Designing a minibinder for an Aliarcobacter signal peptidase

The target is an S26 family signal peptidase from Aliarcobacter: MKFIETFKYILISRFFYISLLFLTLFPPVYKNLPIRIDYTLDSCLPQSVWITYKEFNPSVHKYILFVPKKDSYTQKAKYLLKYVGCKSGQYLETRGLNYYCDGSYISTAKKTDMAGKPLSQFIFNGFIPNDKFFAIATHPYAYDSKYFGFVDISQIERGASPVF

The starting design is a 91-residue minibinder: SAYLDPDAPRRGGNGGVPVVRDLGATFYRAYSRAFLRYLRAVARYIRAVLDDDDDDESEEERLRRIRAAREELEIVFGADFLRTFLREMAQ

The two are predicted to dock like this:
Amino acid sequence: MKFIETFKYILISRFFYISLLFLTLFPPVYKNLPIRIDYTLDSCLPQSVWITYKEFNPSVHKYILFVPKKDSYTQKAKYLLKYVGCKSGQYLETRGLNYYCDGSYISTAKKTDMAGKPLSQFIFNGFIPNDKFFAIATHPYAYDSKYFGFVDISQIERGASPVF
Amino acid sequence: SAYLDPDAPRRGGNGGVPVVRDLGATFYRAYSRAFLRYLRAVARYIRAVLDDDDDDESEEERLRRIRAAREELEIVFGADFLRTFLREMAQ
Repeated sequence: MKFIETFKYILISRFFYISLLFLTLFPPVYKNLPIRIDYTLDSCLPQSVWITYKEFNPSVHKYILFVPKKDSYTQKAKYLLKYVGCKSGQYLETRGLNYYCDGSYISTAKKTDMAGKPLSQFIFNGFIPNDKFFAIATHPYAYDSKYFGFVDISQIERGASPVF
Repeated sequence: SAYLDPDAPRRGGNGGVPVVRDLGATFYRAYSRAFLRYLRAVARYIRAVLDDDDDDESEEERLRRIRAAREELEIVFGADFLRTFLREMAQ
């Protein structure tokens, strides 16, 4: 009887001190981390859990978390998470509805949205300018750079790598 | 990740409401909210121990009141903490 109550008291006391330590130390440690774990709901990409990086490195990071320009398709989205299909210094080519980066196929645009309304295609042929990125997703009806054009580096909040 | 779907509300699709959440910040907020409820229970217990204002209260009544406050604290330490934490994680 006394030993069970003493054990409960020890657990409650350790919980209090551990919690206080965590709550005190977590914010300053967390703010200084170069990475964090983000998760997505309702994404045009198959992955749901991501490592995101405080600084975007275009040589290493294949995915970007960015703030889109607001329009009818992005009105409710604060951030988009997309794959960098082609970037600054690479040659982007549009052959009809198909897009190629340095000769390799990357994505195909749709002529109409899911309701049948015509889409304005972003057509570009040439070397991608400095600090510009052609962002795409794997979903056939993803709204991405095939329609809204390049993502500028100023729009990019974090680099990203998929976990699951 | 926005879709080319103007009918997203009918389809239950994204409609441009992709949620990207900072797991660490979400965890910290959820833990902090649950711990605050625990702290309030601790404060109620401490007040129960220190409260001597009722001249009509017997020592046995005082001890029962303190025991009741401790039992409440043990409930908040367990199931209520988890419930609060999970509720906050879902937001």

The site has three parts. Target loops around Cys44, Met114 and Tyr143 receive the binder's N-terminus. A target strand, Arg36 to Thr40, pairs with an extended binder loop. A largely hydrophobic helical surface, including target Phe15, Phe16, Phe22 and Leu23, meets the binder's central and C-terminal helices.

Every structure and binding outcome here is computed, not measured. Each variant adds several replacements to the incumbent, the best design so far, and is judged against it.

Carrying Y38W/A41R/A43T, the predicted complex appears more stable than the starting one, and this variant becomes the incumbent. All three replacements lie on the central helix. Binder Trp38 offers a larger ring to target Phe15 and Phe16, the partners the tyrosine had. Binder Thr43 now grazes target Thr6 and Ile10, while binder Arg41 finds no lasting partner. Better hydrophobic coverage may explain the gain, but no replacement is tested alone.

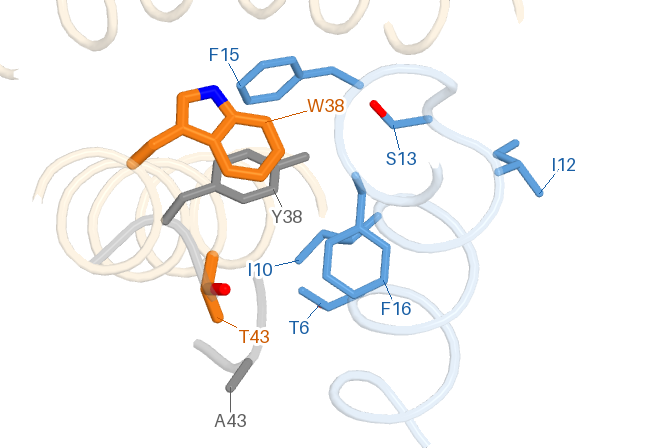
Y38W and A43T near target Thr6, Ile10, Phe15 and Phe16, with old side chains gray, new ones orange and target residues blue. In every panel, a dashed line is a polar contact in that particular model; the description keeps to bonds found in a majority of the models.

In the model, D5W/G24V/A25E/W38I renders the binder far less sticky toward the target, and is dropped. Binder Ile38 reaches target Phe15 but not Phe16, and the far end of the central helix loses target Thr6 and Ile10. Near the start of that helix, binder Val24 presses against target Phe26, Tyr30 and Ile37, but the glycine's backbone hydrogen bond to Tyr30 disappears. A side chain here may crowd a close approach.

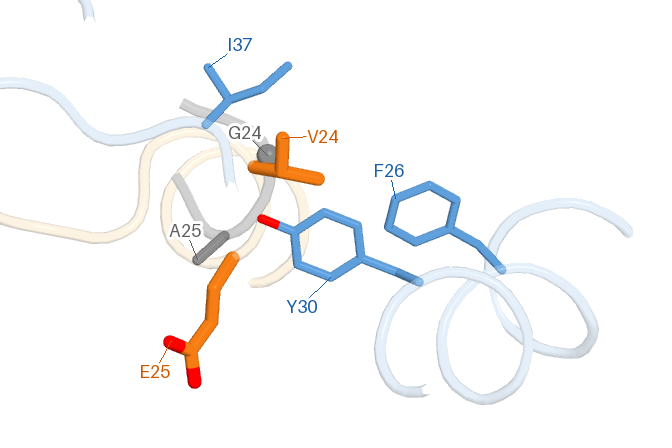
G24V and A25E beside target Phe26, Tyr30 and Ile37.

A2G/A25Y/Y28M versus the incumbent: weaker predicted binding, so nothing changes. Binder Gly2 keeps its backbone hydrogen bond with target Tyr143 but loses the alanine's packing against that residue and Thr74. Binder Met28 covers the same hydrophobic patch as the tyrosine, without its hydrogen bond to the backbone of target Leu23. Either loss could matter, whereas binder position 25 still only brushes target Tyr30.

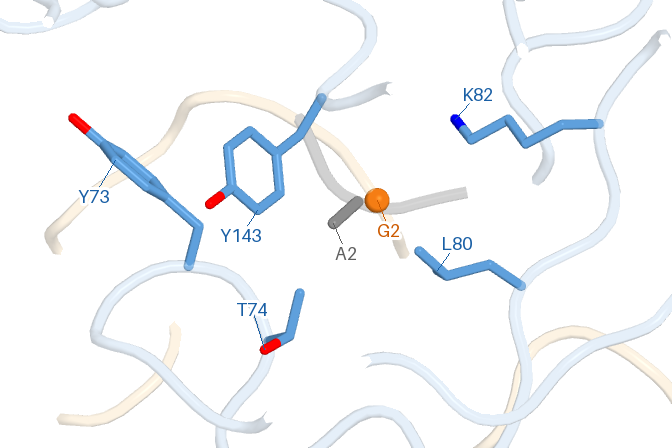
A2G among target Tyr73, Thr74 and Tyr143.

Y31F/L39F/T43V/R70Q is predicted to make the design bind about as before, and is not adopted. Binder Phe31 keeps the tyrosine's packing on target Ser19, Phe22 and Leu23, so the lost hydrogen bond to Ser19 seems dispensable. Binder Phe39 meets target Ile10 and Phe16, as the leucine did. On the C-terminal helix, binder Gln70 stays against target Tyr9 and gives up the arginine's hydrogen bonds at no evident net cost.

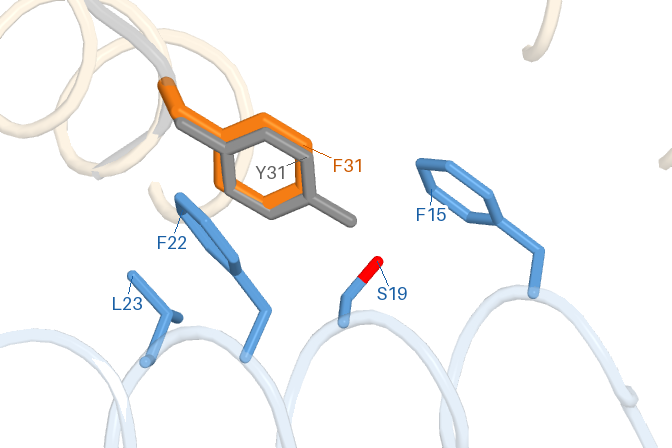
Y31F facing target Ser19, Phe22 and Leu23.

The binder with F35I/R70Y/F81M is a far weaker predicted hit than the incumbent, which stays. Midway along the central helix, binder Ile35 keeps target Ser19 and Leu23 but trades Phe16 for Phe15. A branched side chain may fill this space less well than a flat ring. Binder Tyr70 also loses target Tyr9 and Ile12, and binder Met81 loses target Phe15, so the damage may be shared.

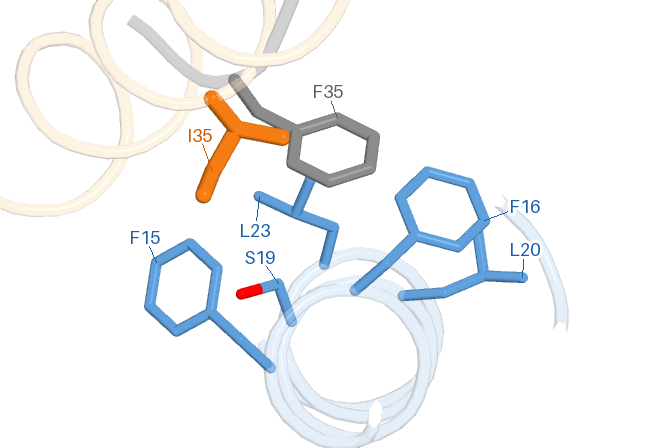
F35I among target Phe15, Phe16, Ser19 and Leu23.

Carrying V19P/T26V/V42L/R62K, the modelled complex appears more stable than the incumbent, and all four replacements go forward. In the extended loop, binder Pro19 lacks an amide hydrogen and loses the valine's backbone bond with target Leu41, resting on target Tyr79 instead. Its neighbour, binder Val20, gains target Leu81. Binder Val26 and Leu42 remain marginal, and Lys62 has no steady contact. Proline may stiffen the loop in a useful shape, although binder Phe35 and Leu50 also gain packing, on target Phe15 and Tyr9 respectively.

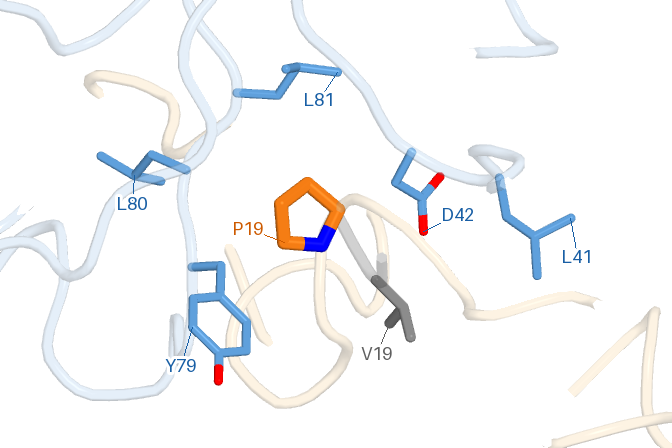
V19P near target Leu41, Tyr79 and Leu81.

In the prediction, P9A/R10K/I75R renders the binder less sticky, and is set aside. In a short early helix, binder Pro9 lies against target Lys76, which the alanine only skims. Binder positions 10 and 75 have no steady contact before or after. The extended loop regains target Leu41 but loses packing on Tyr79, Leu81 and Arg36, so part of the cost may be indirect.

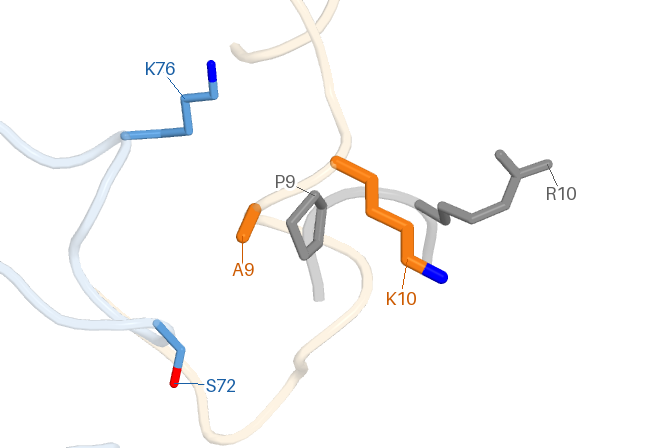
P9A and R10K near target Ser72 and Lys76.

D22V/Y28Q/I66T/R70A versus the incumbent: far weaker in the model, and discarded. Binder Asp22, at the end of the extended loop, forms a salt bridge with target Arg36 and a hydrogen bond to Tyr30, and valine can form neither. Next door, binder Leu23 loses its backbone pairing with target Ile37, which suggests a loosened grip on the strand. Other losses may contribute: binder Gln28 gives up target Phe22 and Leu23, and binder Ala70 gives up target Ser13.

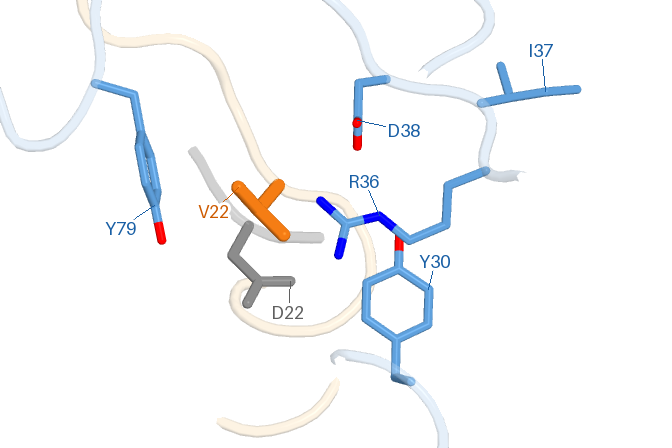
D22V beside target Tyr30, Arg36, Ile37 and Tyr79.

Y3N/G13N/G15Y/D22R is predicted to make the design bind far worse, and the incumbent stands. Binder Arg22 puts a positive charge beside target Arg36, turning a salt bridge into a likely repulsion. Although target Asp38 is also nearby, the arginine does not pair with it. At the N-terminus, binder Asn3 loses the tyrosine's hydrogen bond to the backbone of target Ser43 and its firm packing on Cys44 and His139, another plausible cost.

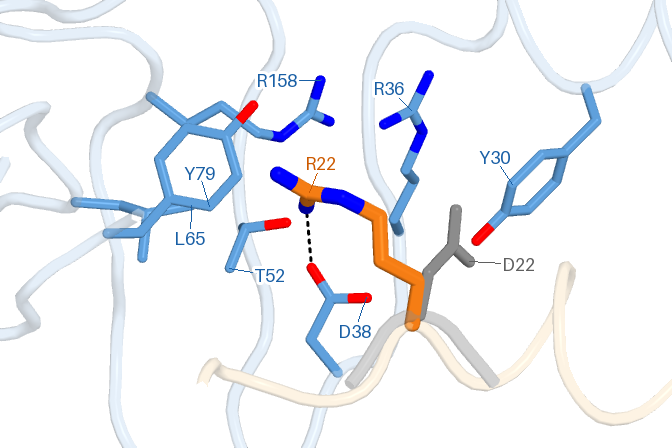
D22R near target Tyr30, Arg36 and Asp38.

The binder with S32L/Y45S/I75R is predicted to be a comparable hit to the incumbent, and is not kept. On the central helix, binder Leu32 turns a glancing contact with target Leu23 into real packing, while binder positions 45 and 75 stay off the interface. Binder Tyr28 and Phe35, however, lose target Phe22 and Phe15 respectively, so gains and losses may cancel. I75R is tolerated here, making it a less likely cause of the earlier decline.

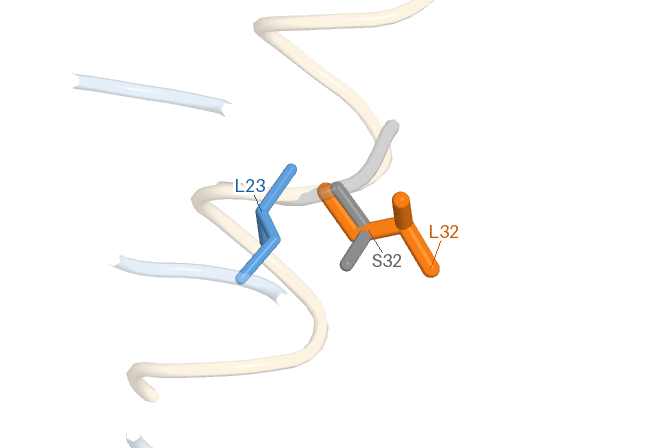
S32L next to target Leu23.

Carrying V20L/Y31L/E74V/F77W, the computed complex appears less stable, so the incumbent remains. Binder Val20 fits among target Asp38, Thr40, Leu65 and Leu81. The longer leucine reaches target Trp50 but loses Thr40 and Leu65, suggesting a niche suited to a compact side chain. Binder Leu31 also loses target Ser19, and binder Val74 loses target Phe15, which binder Trp77 still contacts.

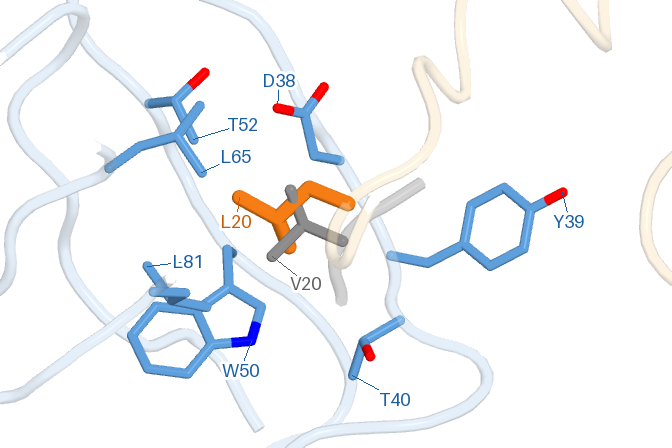
V20L among target Asp38, Thr40, Trp50, Leu65 and Leu81.

In the model, G24L/F35P/I66M/E74T renders the binder far less sticky, and is rejected. The prediction cannot place this variant reliably on the target, so there are no new contacts to interpret. Proline at binder position 35 probably disturbs the central helix, and it removes the ring that lay against target Phe15, Phe16, Ser19 and Leu23. Binder Leu24 again adds bulk where glycine approaches target Tyr30.

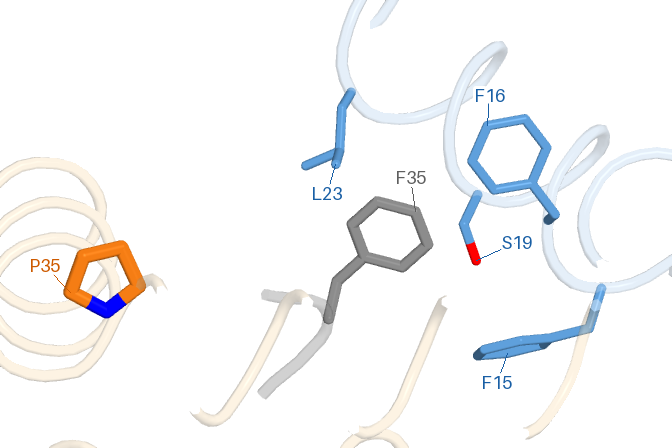
F35P laid onto the incumbent's pose, with target Phe15, Phe16, Ser19 and Leu23.

A2S/W38F/T43S/L63A versus the incumbent: weaker computed binding, and not carried forward. Binder Ser2 adds a hydrogen bond to the backbone of target Tyr73, but the other side chains all shrink. Binder Phe38 loses target Phe16, and binder Ser43 leaves the interface. On the C-terminal helix, binder Ala63 hardly reaches target Tyr9, which binder Ile46 and Leu50 also release. Thinner helical packing plausibly outweighs the new bond.

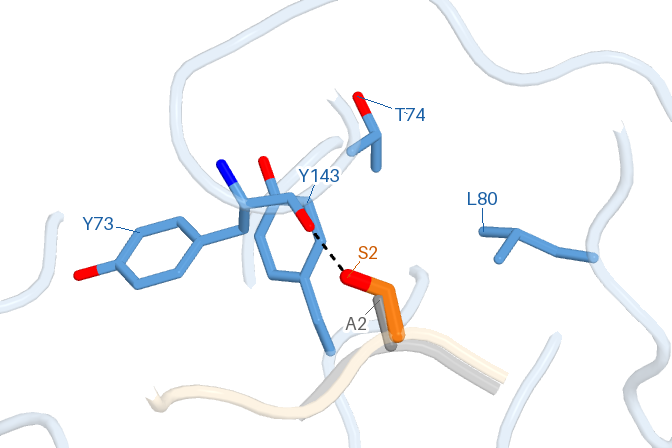
A2S beside target Tyr73, Thr74 and Tyr143.

G12R/Y28M/L50I/L63M is expected to make the design bind much the same, leaving the incumbent in place. Binder Arg12 gains a salt bridge with target Asp42, while binder Asp22 loses its own with target Arg36. Binder Ile50 and Met63 both keep target Tyr9 and add Thr6 and Ile12 respectively. Binder Met28 again preserves the tyrosine's packing, which shifts suspicion for the loss with A2G/A25Y/Y28M toward the other two replacements.

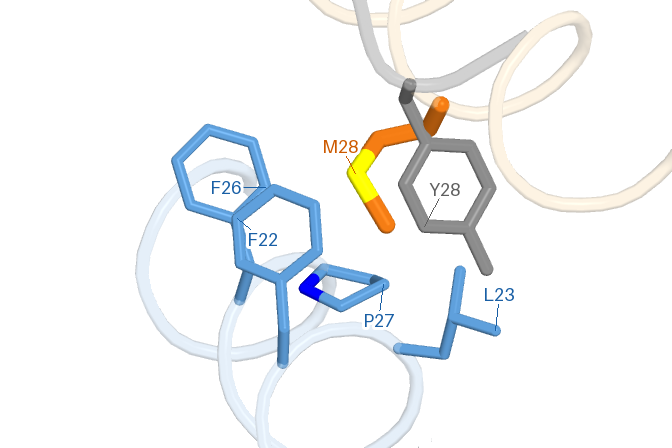
Y28M against target Phe22, Leu23, Phe26 and Pro27.

The binder with P19F/L39I/D51I is a weaker predicted hit than the incumbent, and is dropped. Binder Phe19 restores the backbone bond with target Leu41 and leaves Tyr79, roughly reversing the proline's exchange. Binder Ile39 keeps target Phe16 but loses Ile10. Binder Ile51 makes no steady contact, though nearby Ile46 and Leu50 lose packing on the target. The loop, the helix or both could be responsible.

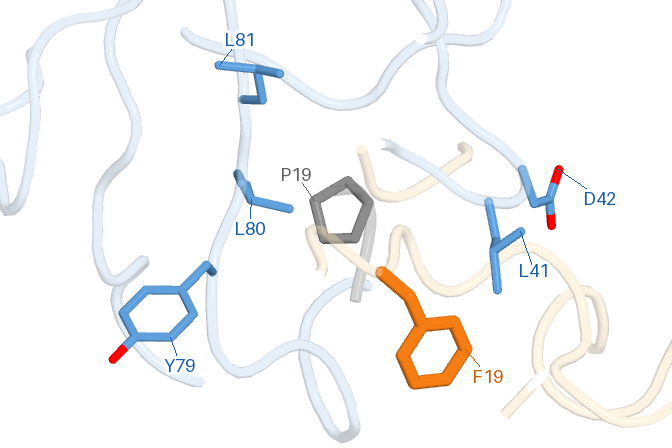
P19F near target Leu41, Tyr79 and Leu81.

Carrying A25P/Y31F/W38Y/T43S, the predicted complex appears about as stable as the incumbent, which is retained. Binder Pro25 still skims target Tyr30 from the first turn of the central helix, where proline is usually tolerated. Binder Phe31 again packs without a hydrogen bond to target Ser19. Binder Tyr38 keeps target Phe15 but loses Phe16 with no net penalty, a caution against crediting tryptophan alone for the first variant's gain.

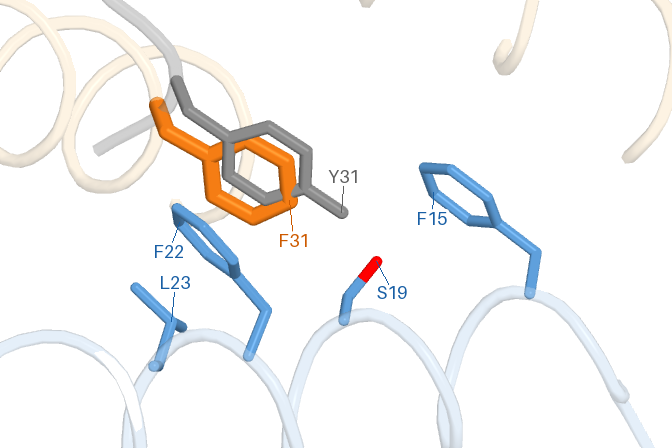
Y31F with target Phe15, Ser19, Phe22 and Leu23.

In the model, D5S/G16M/Y31A renders the binder neither clearly more nor less sticky, and is not adopted. Binder Ala31 loses target Ser19 and only grazes Phe22 and Leu23. In the loops, binder Ser5 keeps target Met114, and binder Met16 settles against target Lys76. Either the ring at position 31 contributes less than its contacts suggest, or the methionine compensates.

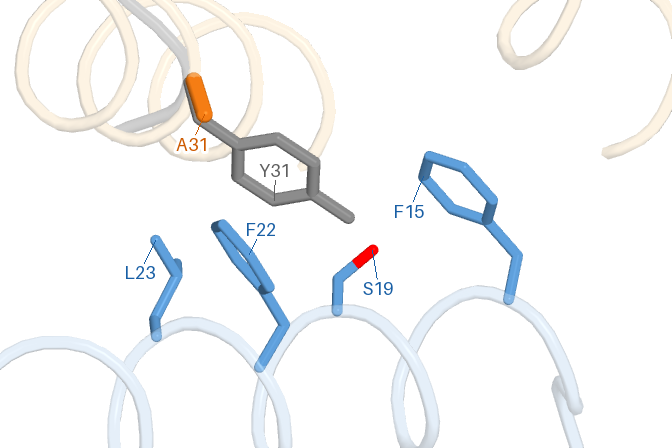
Y31A opposite target Ser19, Phe22 and Leu23.

The best design overall combines Y38W/A41R/A43T with V19P/T26V/V42L/R62K. Its interface is modelled with confidence, and it is predicted to bind far better than the starting design.

Its sequence is: SAYLDPDAPRRGGNGGVPPVRDLGAVFYRAYSRAFLRWLRRLTRYIRAVLDDDDDDESEEEKLRRIRAAREELEIVFGADFLRTFLREMAQ

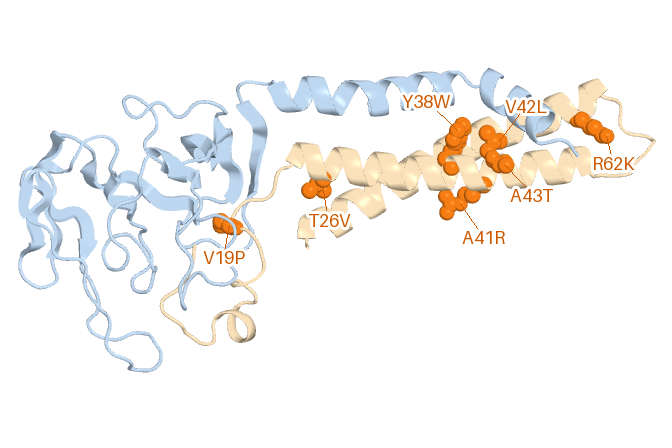
The whole final complex, with the target pale blue, the binder pale orange and the side chains that differ from the start as orange spheres.

The predictions favor a binder that holds all three parts of the site, although grouped replacements leave each preference an inference. Against the target loops, they favor binder Ala2 and an aromatic Tyr3, beside the extensively packed but never varied Leu4, with Pro9 on target Lys76. Along the strand, they favor binder Pro19, a compact Val20, backbone pairing through positions 21 and 23, an acidic Asp22 facing target Arg36, and glycine at binder position 24.

On the target helices, the predictions favor hydrophobic coverage: tyrosine or methionine at binder position 28, phenylalanine at 35, tryptophan or tyrosine at 38, leucine or phenylalanine at 39, and sizeable nonpolar side chains at 46, 50 and 63 around target Tyr9. Binder position 31 appears more forgiving. The models argue against shrinking several packing residues at once, and most of all against removing or reversing the charge at 22, adding bulk at 24 or losing the ring at 35, each of which occurs only in variants with far weaker predicted binding.